Mutating a minibinder against a tRNA adenosine deaminase

The target is tRNA adenosine deaminase from Corynebacterium.

Target sequence: MAKTIVLHPFEGVEFPTPSGTGMVRFGDDLDAVAAVLGPDFTRTPGSSRITFDEPFVHVSIGDGGVEFIELAADEPGAAIELGGVDLARLDAIECARHLREVNGDADVNEDEAPASYVYAGIGVSVWQSHALQTALDELAAARAADEEPEEGIDFFEGEVELARHFEAIGLASRGYVQEYFA

Starting binder: MELKKQVYRFKYKKDGQYFKASAYLTDEGKILVFVYNFDDDTIEEFIFPASSSQRDLYNYLENR

Co-folded model of the target and the binder:
């Protein structure tokens, strides 16, 4: 059965729980987050990022509480929705276009485009290791060259498969998102 | 150290060679990464803090 994680811009992220759903909210302390995501978490010395196992999620907790929540798109094996649209099902090109539309006239950090975007109007960030269009262009070039080893073609095909969707999706508080626009 | 679940997988190219990284969250609060080299069929292991994102792993492995 599919599970759904719901992004609520500037409020928090809604996770499925055994009893229904729960919200990790910006400003929450660790005890509140653990009440939603469970007691099995890891602190890493020198990092504000708390790691939860199930679902696998990173939660950054600063002086004012939760300020950033990052999801691996392939884990937790669930839909990741914003406004009823599953961002994990859109290809990365369509996802970026959709997020820009939702963001409206607010600023977009494109410093690492097309692999990464931060949308100031909704606090959403997306990242992938290799942009989908770049992967498609490289595969086409490899096929046209005819000189690539068969393993090389398979590698580029695998890159397109992995680049189909963004690999990391994050949600930031209003304060945290401004750090991308300093 | 026991593996709990795979949390990341990705491919990359470095120095003309092709690699696949498979990253696992462990029972000791670490991320253990197996890197397979397609060109010589070898596997290398790396250990990262549990706080490591896929981006952190990719940047380290591609630039090491």
């Amino acid at each position: 059965m599919a599970k759904t994680i719901v992004l609520h811009p500037f409020e928090g992220v809604e996770f499925p729980t055994p009893s229904g759903t729960g919200m990790v909210r910006f400003g929450d302390d660790l005890d509140a987050v653990a009440a939603v995501l469970g007691p099995d978490f890891t602190r890493t010395p020198g990092s504000s990022r708390i790691t939860f196992d199930e679902p696998f999620v990173h939660v950054s907790i600063g002086d004012g509480g939760v300020e950033f929540i990052e999801l691996a798109a392939d884990e937790p094996g669930a839909a990741i929705e914003l406004g009823g649209v599953d961002l994990a099902r859109l290809d990365a090109i369509e996802c970026a276009r959709h997020l820009r539309e939702v963001n409206g006239d607010a600023d977009v950090n494109e410093d690492e485009a097309p692999a990464s975007y931060v949308y100031a109007g909704i606090g959403v960030s997306v990242w992938q290791s290799h942009a989908l269009q770049t992967a498609l262009d490289e595969l086409a070039a490899a096929r046209a060259a005819d000189e690539e080893p068969e393993e090389g073609i398979d590698f580029f095909e695998g890159e397109v498969e992995l680049a189909r969707h963004f690999e990391a999706i994050g949600l930031a508080s209003r304060g945290y998102v401004q750090e991308y626009f300093a | 150290m026991e593996l709990k679940k795979q949390v990341y997988r990705f491919k990359y190219k470095k120095d003309g060679q092709y690699f696949k990284a498979s990253a696992y969250l462990t029972d000791e609060g670490k991320i253990l990464v197996f890197v397979y080299n397609f060109d010589d069929d070898t596997i290398e292991e790396f250990i990262f803090p549990a706080s490591s994102s896929q981006r952190d792993l990719y940047n380290y492995l591609e630039n090491r």

Every structure and binding outcome described here is computed, and none has been measured.

Step 1. Binder S52 sits in a loop and only grazes target R49 and H58. Is S52I likely to be harmful to binding? Prediction: No, likely beneficial, and this design becomes the current lead. I52 grazes the same residues, while binder Q54 stops packing against target E167. The contacts do not explain the gain, though a branched side chain might steady the loop.

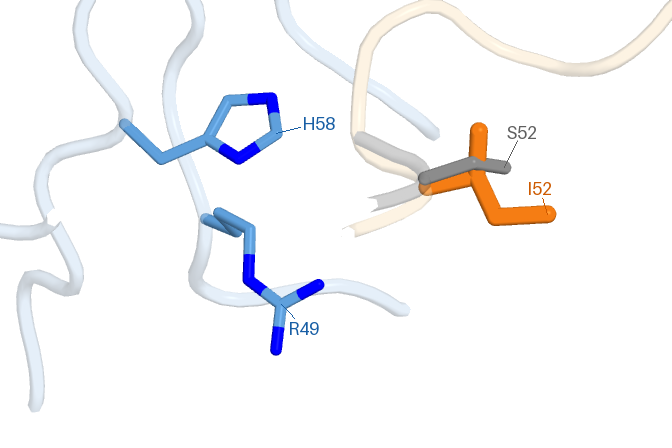
S52I beside target R49 and H58, with the old side chain gray, the new one orange and target residues blue. In every panel, a dashed line is a polar contact in that particular model; some don't hold up in repeat predictions, and the text doesn't count them.

Step 2. Binder F38, in a loop, rests on target F155, and binder Y58, in the helix, lies against target W127 and S129. Should F38Y and Y58F go into the affinity-maturation round? Prediction: Yes; together they seem to boost binding, and both join the current lead. Each ring keeps its partners. Position 38 gains a hydroxyl and position 58 loses one, which may suit their surroundings better, but neither mutation can be credited alone.

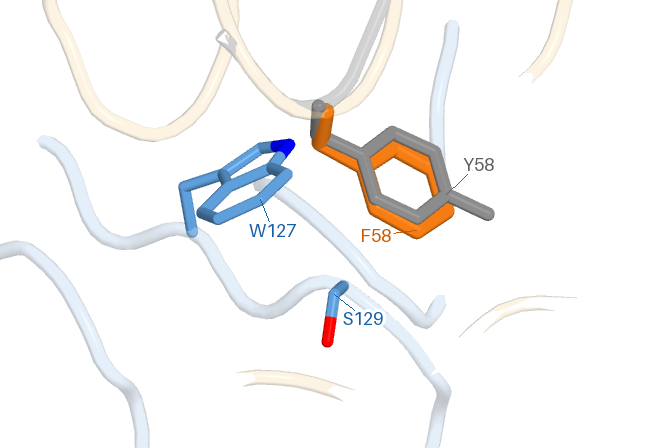
Y58F with target W127 and S129.

Step 3. Binder L25, on the second strand, packs against target D53. With L25N, is binding tightened or loosened? Prediction: Loosened, so L25 stays. N25 only brushes target D53 and F56. The small polar amide probably fills this space less well than leucine, even beside an acidic residue.

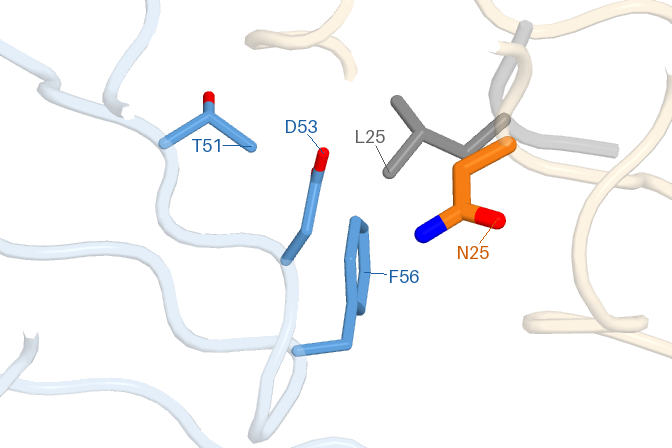
L25N near target T51, D53 and F56.

Step 4. On the binder's first strand, K5 hydrogen-bonds to the backbone of target D53 and forms salt bridges with target E54 and E75, while Y8 leans on target F56. Are K5H and Y8M likely to be harmful to binding? Prediction: Yes, very harmful, and neither is kept. H5 packs against and hydrogen-bonds to target D53, but the salt bridges vanish. M8 still meets target F56. Elsewhere, binder F10 gains contact with target S129 and binder K11 leaves target E159. Losing a positive charge at an acidic patch is a plausible cause, though losing the ring at position 8 may matter too.

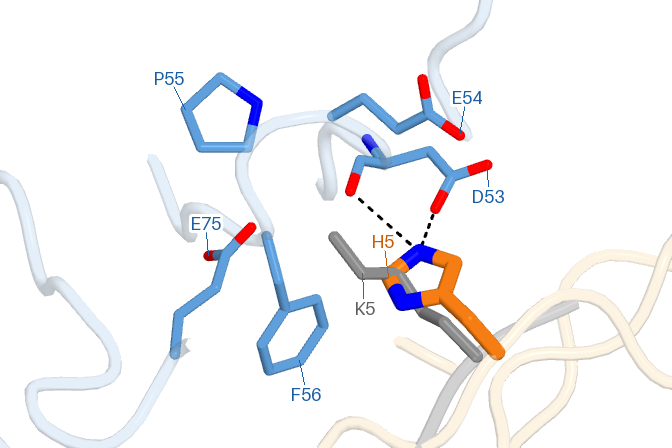
K5H among target D53, E54, P55, F56 and E75.

Step 5. Binder I31, on the third strand, makes only glancing contact with target F56. Should I31V go into the affinity-maturation round? Prediction: No; it seems to undermine binding, and I31 is retained. V31 has no lasting contact with the target. Binder Q54 regains its packing on target E167 and binder D56 pairs with target R49, without making up the loss. Isoleucine's extra carbon may help fill the edge of the interface or support the binder's own core.

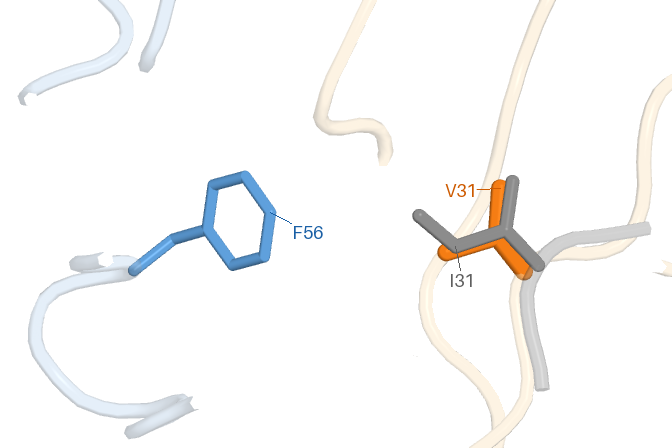
I31V next to target F56.

Step 6. Binder K5 holds the backbone of target D53 and the charges of target E54 and E75. With K5E, is binding tightened or loosened? Prediction: Loosened, by the look of it, so the current lead stands. E5 loses these bonds and puts a negative charge near target D53 and E54. Repulsion probably replaces attraction, and this single mutation supports the value of a positive charge here.

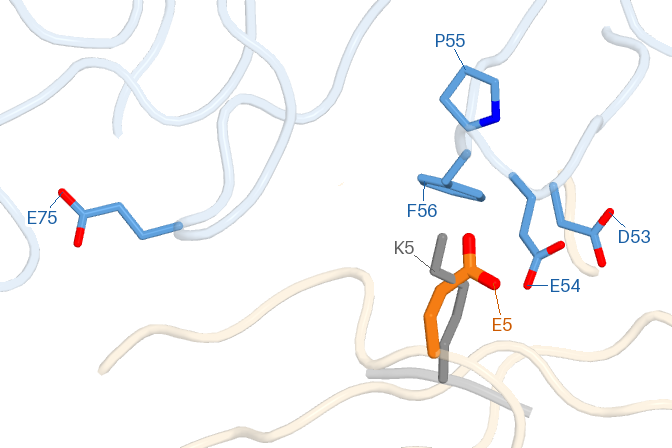
K5E with target D53, E54, P55, F56 and E75.

Step 7. Binder R9, on the first strand, forms a salt bridge with target D74 and packs against target L162. Is R9L likely to be harmful to binding? Prediction: No, likely neutral, and the current lead keeps R9. L9 makes no stable target contact, and binder K11 slips off target G158. The salt bridge appears to add little, perhaps because water competes well for these charges.

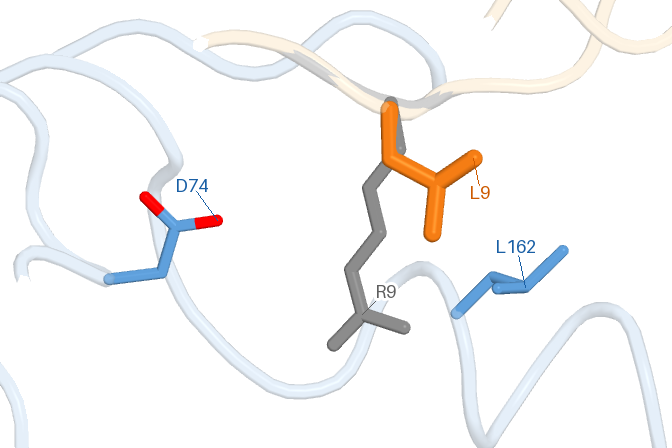
R9L near target D74 and L162.

Step 8. Binder V7, on the first strand, packs against target F56, and binder F58 against target W127 and S129. Should V7I and F58I go into the affinity-maturation round? Prediction: No; they seem to undermine binding badly and are dropped. Both isoleucines keep the old partners, so the contacts alone do not explain the loss. I58 may cover the tryptophan less well than a flat ring does, or I7 may crowd its site.

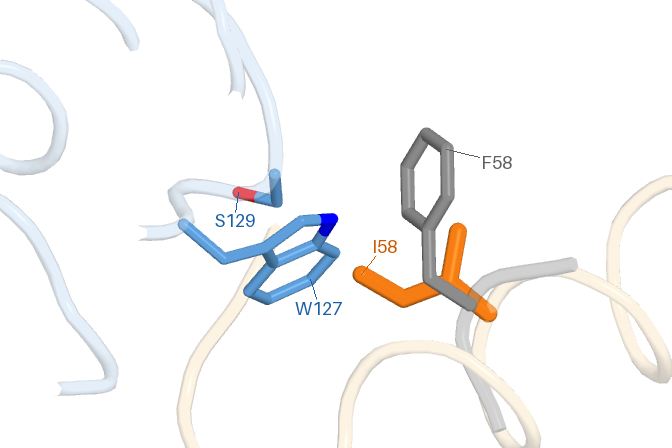
F58I against target W127 and S129.

Step 9. Binder Q54, in the helix, packs against target W127 and hydrogen-bonds to target E167. With Q54A, is binding tightened or loosened? Prediction: Tightened, and A54 enters the current lead. Alanine gives up the hydrogen bond but still touches target W127, and binder F10 now packs against target W127 and S129. The small, helix-favoring residue probably lets the surfaces settle closer, which seems worth more than the lost bond.

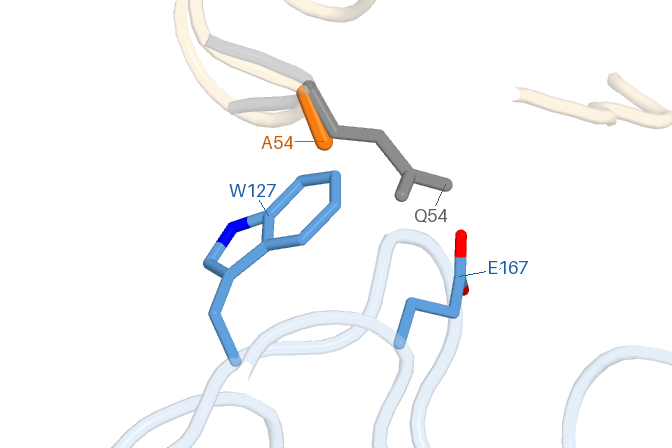
Q54A with target W127 and E167.

Step 10. Binder K13, on the first strand, forms a salt bridge with target E138 and lies against target F155. Is K13R likely to be harmful to binding? Prediction: No, likely neutral, so K13 remains. R13 keeps those contacts, adds a salt bridge to target E159 and reaches target F156. The additions bring no clear gain, suggesting that either long, positive side chain serves.

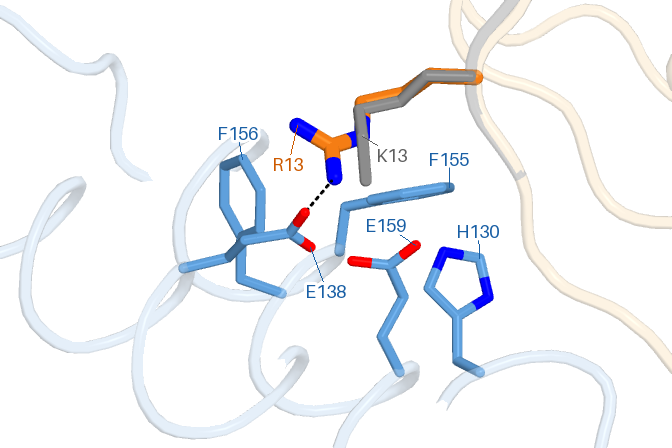
K13R among target H130, E138, F155, F156 and E159.

Step 11. Binder V7 offers a small nonpolar surface to target F56. Should V7R go into the affinity-maturation round? Prediction: No; it seems to weaken binding and is set aside. R7 still packs on target F56, bonds to the backbone of target D53, and forms salt bridges with target D53, E54 and E75. However, binder K5 loses its bonds to target D53 and E54, and binder R9 loses target D74. The arginine seems to compete for a patch that the lysine already serves.

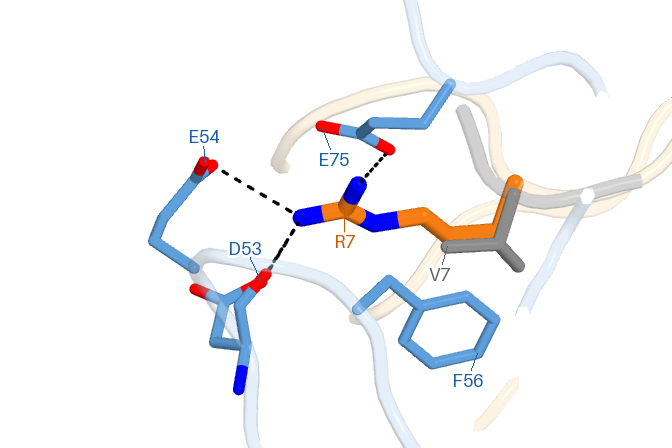
V7R with target D53, E54, F56 and E75.

Step 12. Binder K11, on the first strand, makes a backbone hydrogen bond with target H130 and packs against target F155, G158 and L162. With K11R, is binding tightened or loosened? Prediction: Seemingly neither, and the current lead is unchanged. R11 keeps the hydrogen bond and most of the packing, trading target L162 for E159. Both side chains have a long carbon stem, which may be what this helical surface needs.

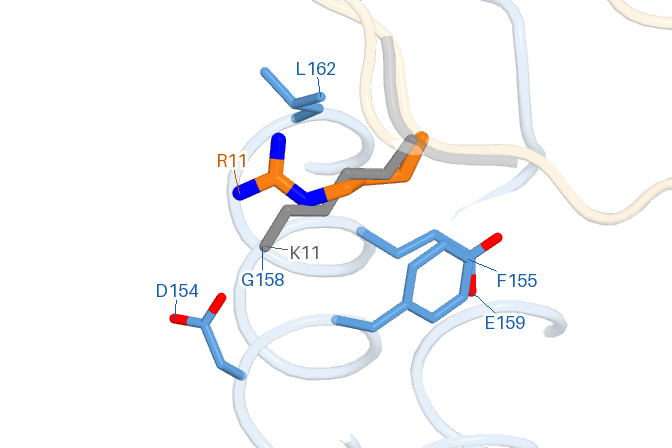
K11R beside target D154, F155, G158, E159 and L162.

Step 13. Binder F10, on the first strand, rests against target W127 and S129, and binder L25 against target D53. Are F10R and L25M likely to be harmful to binding? Prediction: Yes, severely so, and both are discarded. The binder can no longer be placed reliably on the target, so no new contacts can be described. A charge in place of the ring beside the tryptophan is a reasonable suspect, but M25 may share the blame.

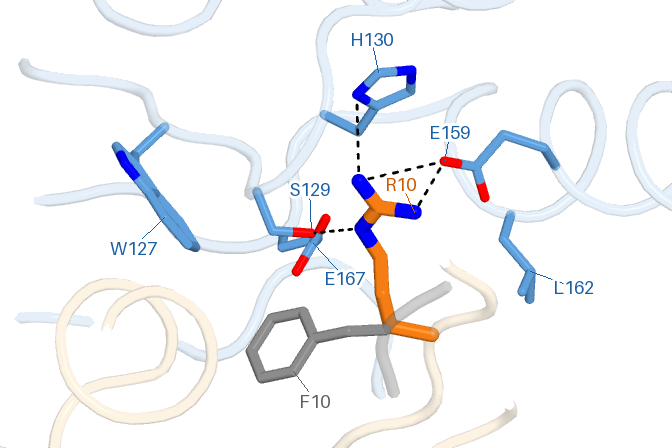
F10R with target W127, S129, H130, E159, L162 and E167.

Step 14. Binder I31 skims target F56, while binder F58 covers target W127 and S129. Should I31M and F58S go into the affinity-maturation round? Prediction: No; they seem to undermine binding greatly, and the current lead holds. M31 still skims target F56, and S58 touches only target W127. Binder F10 leaves that tryptophan, and binder A50 loses its backbone hydrogen bonds to target T51 and H58. New contacts, from binder Y8 to target H58 and binder L25 to target F56, do not compensate. Removing the ring may let the binder shift, although the effect of M31 cannot be separated.

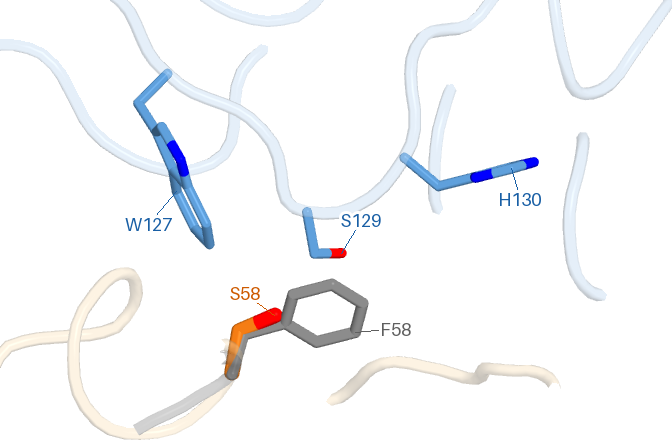
F58S near target W127, S129 and H130.

Step 15. Binder K5 bonds to target D53, E54 and E75, while binder S53, in a loop, lightly touches target R49, H58 and E70. With K5Y and S53M, is binding tightened or loosened? Prediction: Greatly loosened, so neither is carried forward. Y5 keeps the bond to the target D53 backbone and packs on target F56, but has no salt bridges. M53 presses against the residues that serine only grazed. Binder Y8 and L25 gain the same contacts as in step 14, and binder A50 again loses its backbone bonds. The missing charge, a loop displaced by methionine, or both could be responsible.

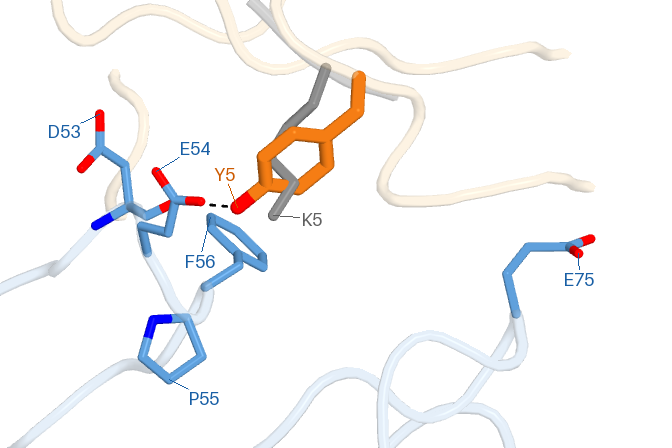
K5Y among target D53, E54, P55, F56 and E75.

Step 16. Binder F10 and A54 both pack against target W127, and F10 also meets target S129. Are F10I and A54F likely to be harmful to binding? Prediction: Yes, very harmful, and the pair is left out. I10 barely reaches target S129, while F54 lies against target Q128, S129, E167 and A168, so both leave the tryptophan. Binder R55 loses its hydrogen bond to target S116, though binder D56 gains a salt bridge to target R49. Moving the ring from strand to helix probably spoils the fit around target W127, with each mutation's share unknown.

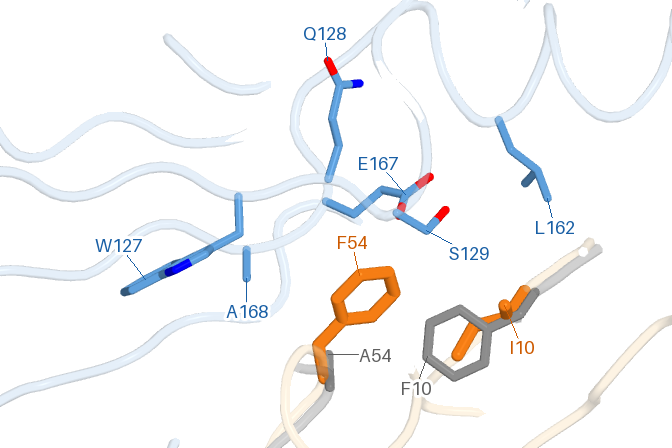
A54F and F10I with target W127, Q128, S129, L162, E167 and A168.

Step 17. Binder S53 sits at the fringe of target R49, H58 and E70. Binder R55, in the helix, forms a salt bridge with target E112, hydrogen-bonds to target S116 and packs on target W127. Should S53E and R55N go into the affinity-maturation round? Prediction: No; they seem to undermine binding severely, and neither is adopted. No dependable bound arrangement emerges. Asparagine lacks arginine's reach and charge, and E53 might be repelled by target E70; either could explain the result.

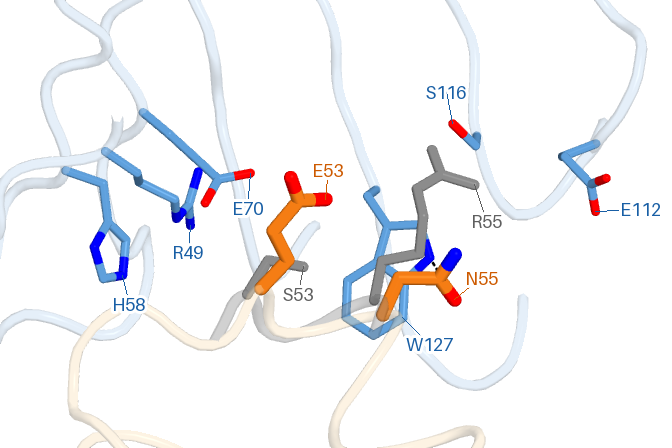
R55N and S53E with target R49, H58, E70, E112, S116 and W127.

The best design overall comes from step 9 and carries F38Y, S52I, Q54A and Y58F. It is predicted to bind far better than the starting binder, and its interface is modelled with confidence.

Final binder: MELKKQVYRFKYKKDGQYFKASAYLTDEGKILVFVYNYDDDTIEEFIFPASISARDLFNYLENR

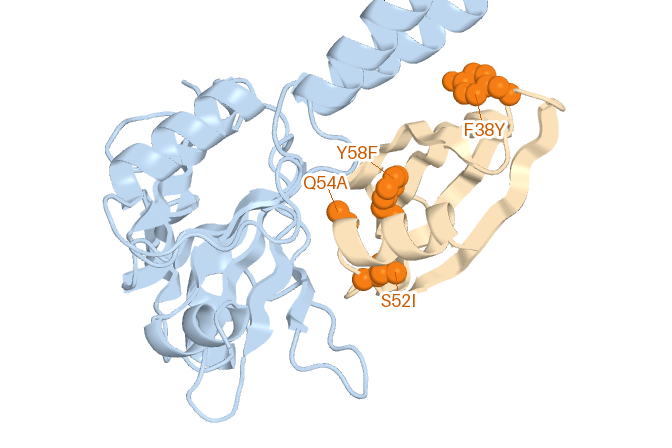
The whole final complex, with the target pale blue, the binder pale orange and the side chains that differ from the start shown as orange spheres.

What does this target want from a binder? The predictions favor a close fit around target W127 and S129, with aromatic rings at binder positions 10 and 58, a small alanine at 54 and a long, positive arginine at 55. Only the alanine was tested alone; the case for the others rests on paired mutations. At target D53, E54 and E75, the predictions favor lysine at binder position 5, without a competing arginine at 7. Nearby, binder V7 and Y8 cover target F56, and the nonpolar L25 and I31 fare better than asparagine and valine, respectively.

Target F155 is met by binder Y18 and Y38 and by positions 11 and 13, where lysine and arginine do about equally well. Binder position 9 can give up its salt bridge at little predicted cost. In the binder's loop, isoleucine is favored over serine at 52, and the backbone hydrogen bonds from A50 to target T51 and H58 look worth preserving.

The predictions argue against removing or reversing the charge at binder position 5, giving up the rings beside target W127 and, less certainly, enlarging binder positions 53 and 54. Added contacts are not enough in themselves, especially when they displace existing ones.